# Antibody mutations at the surface of Maeo_1037

The target is the UPF0179 protein Maeo_1037 from Methanococcus aeolicus. Its site comprises a short helix, the loop and strand that follow, and nearby strand and loop residues.

Target sequence: MDKRITLIGSKIAKTGNEFIYCGVLEECSECRFKKICHDGLIVGKRYRIVSVRSAKHPCIAYGDGVKVIEVEPSNNFTILIESKKALEGLTLSHSDIQCNNILCKYYNLCHSEGMPEKYKIMELHEKIKCPKGNSLIKATVSTIN

Starting antibody Fv: VH: QVQLQESGPGLVKPSQTLSLTCTVSGYSISSGYYWHWIRQHPGKGLEWIGSIFYEGETWYNPSLKSLVTISADTSKNQFSLKLSSVTAADTAVYYCARDWEGNHPYYMDVWGQGTTVTVSS VL: DIQMTQSPSSVSASVGDRVTITCKASQGIHTWVAWYQQKPGKAPEPLIYEASTLQSGVPSRFSGSGSGTDFTLTISSLQPEDFATYYCQQALAFPPTFGQGTKLEIK

Backbone model:
Amino acid sequence: MDKRITLIGSKIAKTGNEFIYCGVLEECSECRFKKICHDGLIVGKRYRIVSVRSAKHPCIAYGDGVKVIEVEPSNNFTILIESKKALEGLTLSHSDIQCNNILCKYYNLCHSEGMPEKYKIMELHEKIKCPKGNSLIKATVSTIN
Amino acid sequence: QVQLQESGPGLVKPSQTLSLTCTVSGYSISSGYYWHWIRQHPGKGLEWIGSIFYEGETWYNPSLKSLVTISADTSKNQFSLKLSSVTAADTAVYYCARDWEGNHPYYMDVWGQGTTVTVSS
Amino acid sequence: DIQMTQSPSSVSASVGDRVTITCKASQGIHTWVAWYQQKPGKAPEPLIYEASTLQSGVPSRFSGSGSGTDFTLTISSLQPEDFATYYCQQALAFPPTFGQGTKLEIK
């Protein structure tokens, strides 16, 4: 496993949390910690936080500062998919859930950014009753492209 | 009112291709989701062969080693099975089946009557 | 692949008897199991989905229970038309797999 040290906003610095690295922000161009924050991370790649250190630093991008974290690449992530489609081990073509409710507590699981054209279902979790009536299931999926 | 009917040759020689068609009546295959082929060997249990989503995506039992091709023709309301390089071990009753309309996949709710295929010299 | 093991492999019973058939999965499958009845010369027919959900048209003498790895099908008072072979099937993981069957015979 390729573990890296970086920094992330204090509010989201929790073991088990995942994020997509989006690159160097323009506000970071003059930051003395720019190299430590960004070196070794690949734009567009998903990472999982495996440890959080108590060291806290001021940051222009994060008002509550940042914490030092250790991360590893993650090829697996959790989404919601239609229950009718989902059997563990199937490879499915991605299709959007038709919903524009940005206030939904499941929004980020329904509209996961960076979804590949196809994915493999690694593990099925609980079924979710969508407020709009969709029959959905939470699943850990793996990229195959 | 939904009925599935298998058709095809009952006798196939070793090394040839087994070809079966399932005709669906009383229901459009494009209204369903997965469409399955299952077989039952003499004196033995059931073995799932593969499935198709009507638009063409397919899934096959890994035990059949890419010898299987399943296809669909929505204009004829049919889906078909081809099994290449058959041996005596492929002698079985072959069923087609519809995936259950509930909220979970890979339960079979409507089955065809079955067609017996014998692989013999 | 998930193995589904049924017991007993056969059972002889009389009309009116209570019959219990079990099915054990090689790993936890939640409640994602179906039961099918197959009469001689006929295709299987569904009885129960989701371990305990009785399908439309199935007599209430049939019931299912269980979760995890251990599942049961129960016929509370056996009728002449119930003599058949019964199969369980898991629907957690690809590929779907069936038990080897339990044959219910007249005593």
């Amino acid at each position: 496993m390729d573990k890296r040290i970086t920094l992330i906003g204090s509010k989201i610095a929790k073991t088990g949390n995942e994020f997509i690295y989006c690159g160097v922000l323009e506000e970071c161009s003059e930051c003395r910690f720019k190299k430590i924050c960004h070196d070794g991370l690949i734009v567009g790649k998903r990472y999982r936080i495996v440890s959080v250190r108590s060291a806290k630093h001021p940051c222009i991008a994060y008002g509550d500062g940042v914490k030092v974290i250790e991360v590893e690449p993650s090829n697996n992530f959790t989404i919601l998919i239609e229950s009718k489609k989902a059997l563990e081990g199937l490879t499915l073509s991605h299709s959007d859930i038709q919903c524009n409710n940005i206030l939904c507590k499941y929004y980020n699981l329904c509209h996961s950014e960076g979804m590949p054209e196809k994915y493999k279902i690694m593990e099925l979790h609980e079924k979710i009753k969508c407020p709009k009536g969709n029959s959905l299931i939470k699943a850990t999926v793996s990229t195959i492209n | 009112q939904v009925q599935l009917q298998e058709s095809g040759p009952g006798l196939v020689k070793p090394s040839q291709t087994l070809s079966l068609t399932c005709t669906v009546s009383g229901y459009s295959i494009s209204s369903g989701y997965y469409w399955h082929w299952i077989r039952q060997h003499p004196g033995k249990g059931l073995e799932w062969i593969g499935s198709i989503f009507y638009e063409g995506e397919t899934w096959y039992n890994p035990s059949l080693k890419s010898l299987v091709t399943i296809s669909a023709d929505t204009s004829k309301n049919q889906f078909s099975l081809k099994l290449s390089s058959v041996t005596a071990a492929d002698t079985a009753v072959y069923y087609c089946a519809r995936d259950w309309e509930g909220n979970h996949p890979y339960y079979m709710d409507v089955w065809g009557q079955g067609t017996t295929v014998t692989v013999s010299s | 692949d998930i193995q589904m093991t049924q017991s007993p492999s056969s059972v002889s019973a009389s009309v009116g008897d209570r019959v219990t058939i079990t099915c054990k999965a090689s790993q936890g499958i939640h409640t994602w199991v179906a039961w099918y009845q197959q009469k001689p010369g006929k295709a299987p027919e569904p009885l129960i989905y989701e371990a305990s959900t009785l399908q439309s048209g199935v007599p209430s003498r049939f019931s299912g229970s269980g979760s995890g790895t251990d599942f049961t099908l129960t016929i509370s008072s056996l009728q002449p038309e119930d003599f058949a072979t019964y199969y369980c099937q898991q629907a957690l993981a690809f590929p779907p797999t069936f038990g080897q069957g339990t044959k219910l015979e007249i005593k």

H: and L: mark the antibody's heavy and light chains, and target residues have no prefix. Numbering runs sequentially along each chain, without an antibody scheme. Each candidate is built on and compared with the baseline, the best design so far. All structures and outcomes are computed, and none is measured in an experiment.

## H:Trp100Tyr

Is the H:Trp100Tyr candidate expected to bind more strongly than the starting design?

Prediction: No, more weakly. The CDR-H3 tryptophan only grazes Lys84, yet with tyrosine the complex cannot be modelled confidently. So faint a contact does not explain the loss, though the larger ring may support the loop's shape.

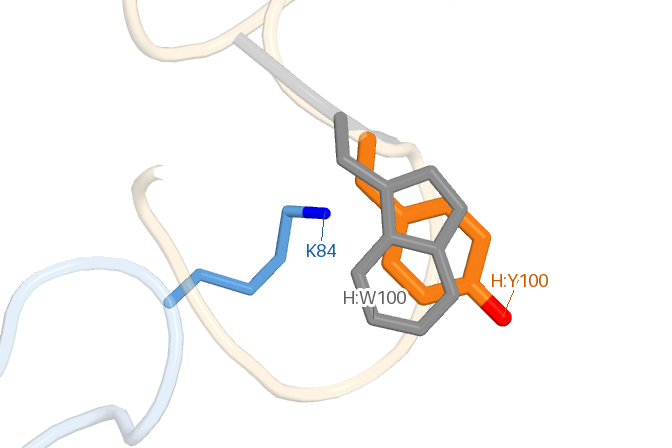
H:Trp100Tyr beside target Lys84, with the old side chain in gray, the new one in orange and the target in blue. Each close-up shows one of several predicted models, with close polar atoms joined by dashes; some don't hold up in repeat predictions, and the text doesn't count them.

## L:Leu92Tyr

Is L:Leu92Tyr predicted to be the better binder here?

Prediction: No, worse. The CDR-L3 leucine rests against Glu88, and their backbones share a hydrogen bond. Tyrosine keeps both contacts and adds a hydrogen bond to Glu88. However, H:Tyr33 leaves Lys84 and L:Glu50 loses its salt bridge to Lys127, suggesting that the bulky ring shifts the fit.

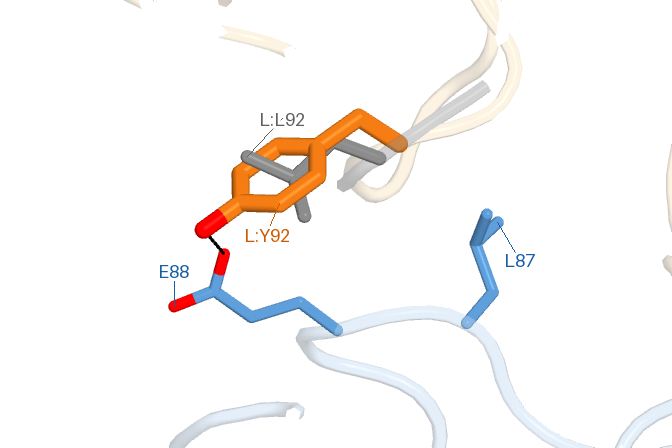
L:Leu92Tyr with target Leu87 and Glu88.

## L:Leu92His

Is the modelled effect of L:Leu92His on affinity enhancing, neutral or detrimental?

Prediction: Neutral. Histidine keeps the backbone bond to Glu88 and trades leucine's packing for another hydrogen bond. The heavy chain gains bonds to Ser83, Lys84 and Ser93, while H:Tyr33 slips off Lys85. The gains and losses appear to cancel.

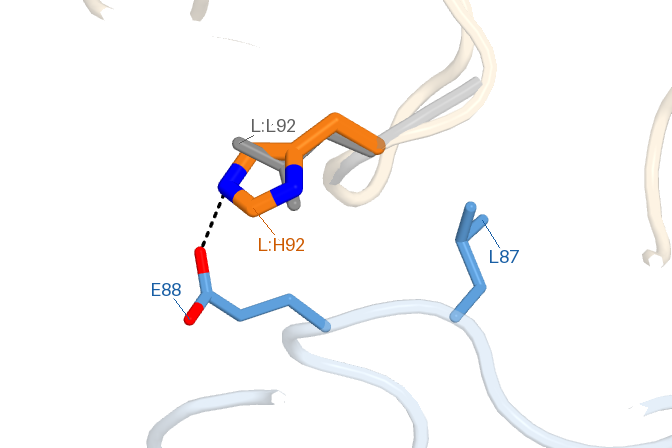
L:Leu92His with target Leu87 and Glu88.

## L:Leu92Arg

Is L:Leu92Arg expected to bind more strongly than the baseline?

Prediction: Yes, more strongly. A salt bridge to Glu88 replaces leucine's packing and backbone bond, and H:Pro105 settles against Lys85 and Leu87. Since tyrosine and histidine form hydrogen bonds to Glu88 without benefit, positive charge is the likely advantage. L:Arg92 joins the baseline.

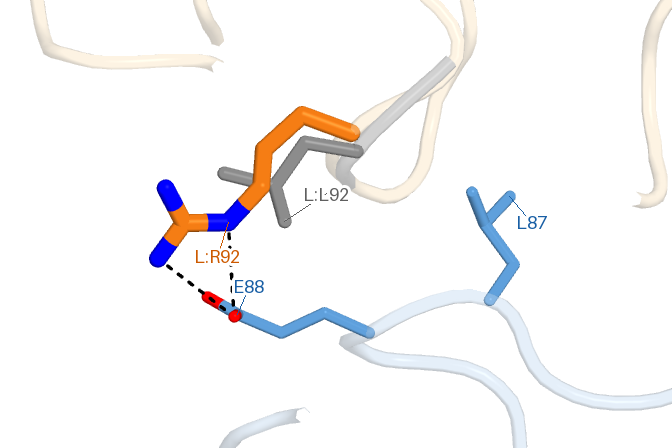
L:Leu92Arg with target Leu87 and Glu88.

## H:Glu57Lys

Is H:Glu57Lys predicted to make a better binder?

Prediction: No, a worse one. The CDR-H2 glutamate forms a hydrogen bond to Ser93, whereas lysine bonds to Thr91. Elsewhere, H:Asn103 loses its bonds to Lys127 and Ser135, and the L:Glu50 salt bridge breaks. Reversing this charge may unsettle the wider interface.

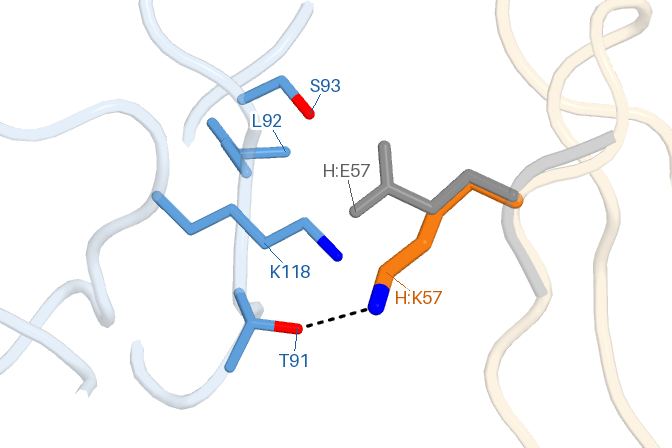
H:Glu57Lys with target Thr91, Leu92, Ser93 and Lys118.

## H:Glu57Trp and L:Arg92Val

Are H:Glu57Trp and L:Arg92Val together enhancing, neutral or detrimental for computed affinity?

Prediction: Strongly detrimental. The original side chains bond to Ser93 and pair with Glu88, respectively. With both replaced by hydrophobic residues, the antibody finds no reliable placement. Losing these polar anchors is a plausible cause, but neither mutation can be blamed alone.

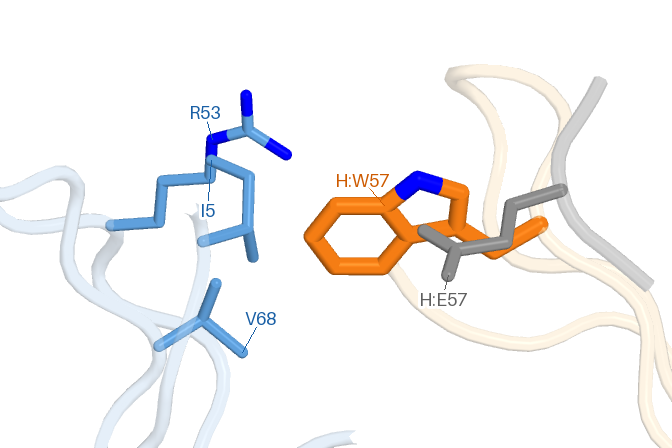
H:Glu57Trp with target Ile5, Arg53 and Val68, the baseline overlaid on the candidate's pose.

## H:Glu57Ile and L:Glu50Asp

Is a candidate with H:Glu57Ile and L:Glu50Asp expected to be a stronger binder than the baseline?

Prediction: No, weaker. Isoleucine merely brushes Ser93, where glutamate makes a hydrogen bond, and the shorter CDR-L2 aspartate scarcely reaches Lys127, giving up the salt bridge. Bonds from H:Trp59 to Thr91 and from H:Asn103 to Lys127 and Ser135 also disappear. Either mutation could be responsible.

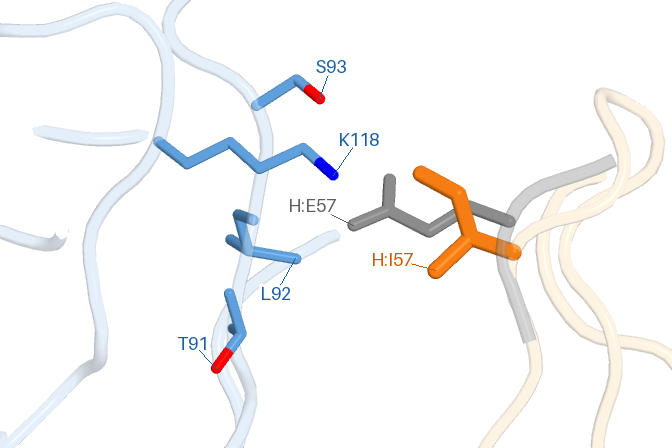
H:Glu57Ile with target Thr91, Leu92, Ser93 and Lys118.

## H:Glu57Asp and L:His30Arg

Are H:Glu57Asp and L:His30Arg predicted to give the better binder?

Prediction: Yes, better. Aspartate preserves the Ser93 hydrogen bond. In CDR-L1, where histidine has no lasting contact, arginine bonds to the backbones of Leu124 and His125, as suits a long hydrogen bond donor. The pair apparently outweighs the loss of H:Asn103's bond to Ser135 and L:Glu50's salt bridge, though their separate shares are unknown. Both mutations carry forward.

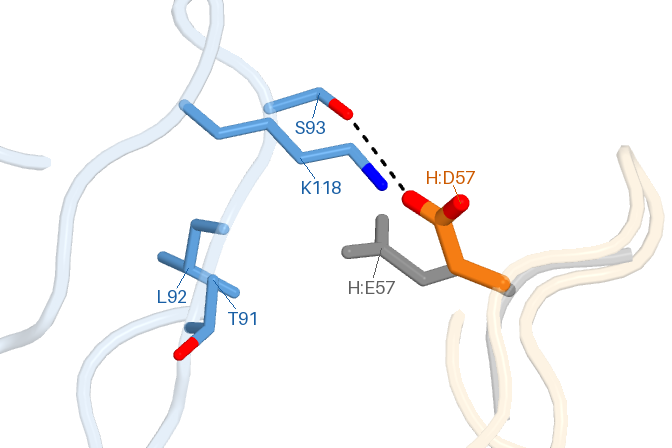
H:Glu57Asp with target Thr91, Leu92, Ser93 and Lys118.

## H:Tyr33Glu

Is H:Tyr33Glu enhancing, neutral or detrimental for modelled affinity?

Prediction: Strongly detrimental. The CDR-H1 tyrosine lies against Lys85, and with glutamate no dependable arrangement emerges. Although an acid could pair with lysine, this spot seems to need the ring's packing surface.

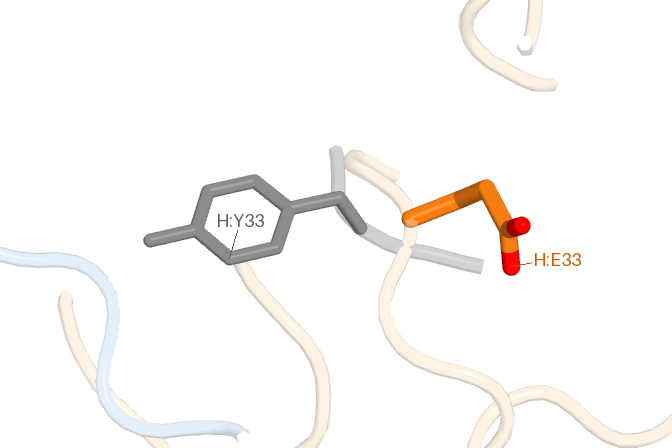
H:Tyr33Glu, with the baseline overlaid on the candidate's pose.

## H:Asn103Ser

Is H:Asn103Ser expected to bind more strongly than the baseline?

Prediction: No, more weakly. The CDR-H3 asparagine now only skims Ser83, Lys84, Lys127 and Ser135. Serine forms a hydrogen bond to Lys127, while H:Tyr33 gains contact with Glu82 and H:Phe53 with Lys85. These gains leave the decline unexplained.

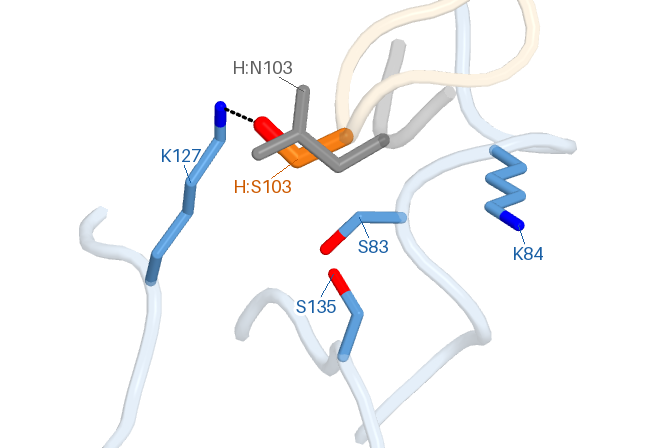
H:Asn103Ser with target Ser83, Lys84, Lys127 and Ser135.

## L:Phe94Asn

Is L:Phe94Asn predicted to be the better binder here?

Prediction: No, far worse. Phenylalanine covers Gly89 and Leu90 and shares a backbone bond with Glu88. Asparagine keeps those contacts and adds Leu87, but a small polar amide probably suits this nonpolar patch poorly. H:Asp57 also loses its bond to Ser93, and L:Arg30 its bond to His125.

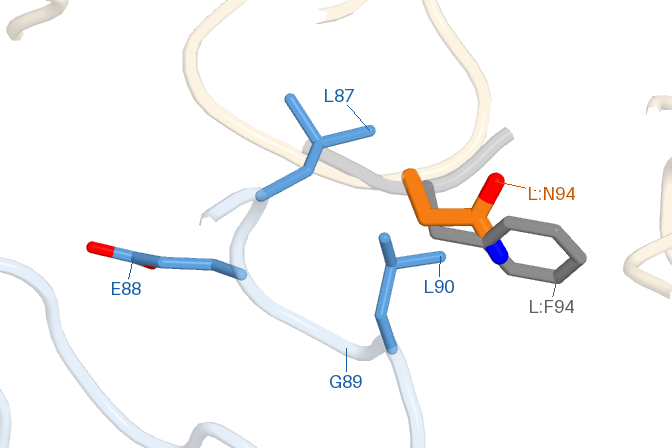
L:Phe94Asn with target Leu87, Glu88, Gly89 and Leu90.

## H:Asn103Asp

Is the computed effect of H:Asn103Asp on affinity enhancing, neutral or detrimental?

Prediction: Slightly enhancing. Aspartate turns asparagine's glancing contacts into a salt bridge with Lys127 and a hydrogen bond to Ser135. The two residues are similar in shape, and uncharged serine bonds to Lys127 without benefit, so charge probably supplies the gain. H:Asp103 enters the baseline.

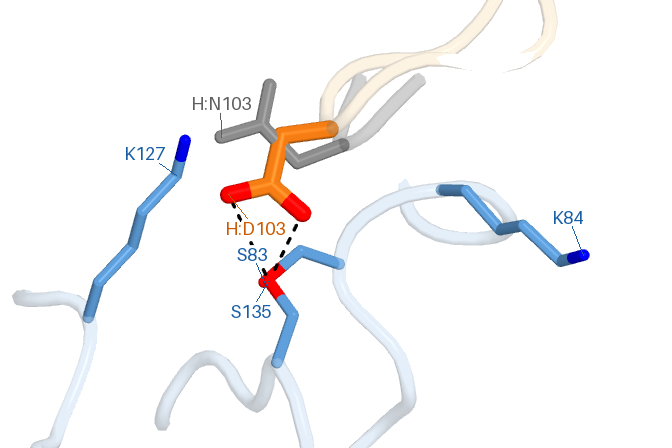
H:Asn103Asp with target Ser83, Lys84, Lys127 and Ser135.

## L:Arg92Leu and L:Ala93Arg

Is a candidate with L:Arg92Leu and L:Ala93Arg expected to be a stronger binder than the baseline?

Prediction: No, about equivalent. Leucine regains its packing and backbone bond with Glu88. The neighboring arginine, replacing an alanine that hardly meets Leu87 and Glu88, takes over the salt bridge. Glu88 seems to accept a partner from either position, and the baseline stays unchanged.

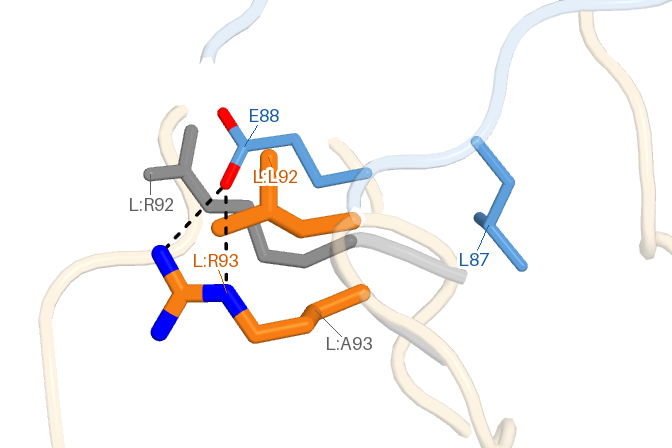
L:Arg92Leu and L:Ala93Arg with target Leu87 and Glu88.

## H:Tyr106Trp

Is H:Tyr106Trp predicted to make a better binder?

Prediction: No, a worse one. Either ring at this CDR-H3 position sits against Leu87 and Leu90. With tryptophan, Lys84 even gains a salt bridge to H:Asp99 and a bond to the H:Trp100 backbone. The contacts do not account for the drop, although the larger ring may fit less comfortably.

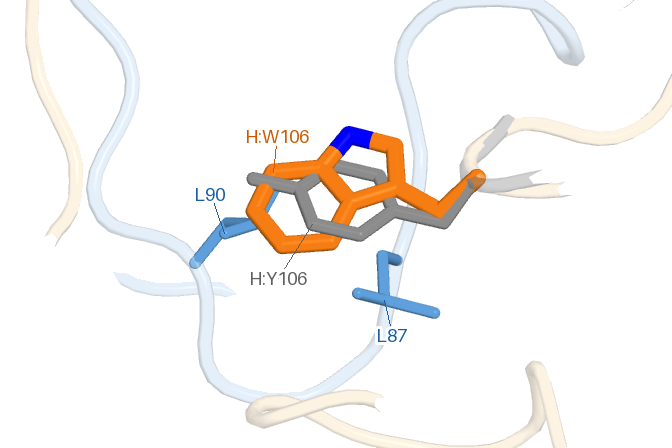
H:Tyr106Trp with target Leu87 and Leu90.

## The resulting design

The best design carries H:Glu57Asp, H:Asn103Asp, L:His30Arg and L:Leu92Arg. It is predicted to bind far better than the start, with moderate confidence in the modelled interface.

Final sequence: VH: QVQLQESGPGLVKPSQTLSLTCTVSGYSISSGYYWHWIRQHPGKGLEWIGSIFYEGDTWYNPSLKSLVTISADTSKNQFSLKLSSVTAADTAVYYCARDWEGDHPYYMDVWGQGTTVTVSS VL: DIQMTQSPSSVSASVGDRVTITCKASQGIRTWVAWYQQKPGKAPEPLIYEASTLQSGVPSRFSGSGSGTDFTLTISSLQPEDFATYYCQQARAFPPTFGQGTKLEIK

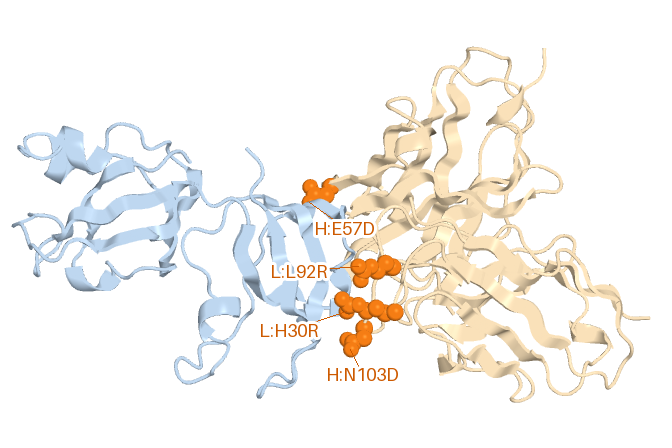
The whole final complex, with the target in pale blue, the antibody in pale orange and the side chains that differ from the start as orange spheres.

## What does this target want from a binder?

The predictions favor a core of ring-shaped side chains over the target stretch from Lys84 to Leu90. H:Tyr33 and H:Tyr34 meet Lys85, H:Pro105 spans Lys84 to Leu87, and H:Trp59, H:Tyr106 and L:Phe94 gather around Leu90.

Around that core, they favor matching polar groups: an arginine for Glu88, supplied by L:Arg92 or by L:Arg93 alongside L:Leu92, and, more modestly, H:Asp103 for Lys127 and Ser135. They also favor an acid at H:57 facing Ser93 together with L:Arg30 reaching the backbone of Leu124 and His125.

The predictions argue most sharply against swapping H:Tyr33 or L:Phe94 for smaller polar residues, or making H:57 and L:92 hydrophobic together. They also disfavor lysine at H:57, H:Ile57 paired with L:Asp50, serine at H:103, tyrosine at L:92, and exchanging tryptophan and tyrosine at H:100 or H:106. Extra contacts alone do not ensure better predicted binding.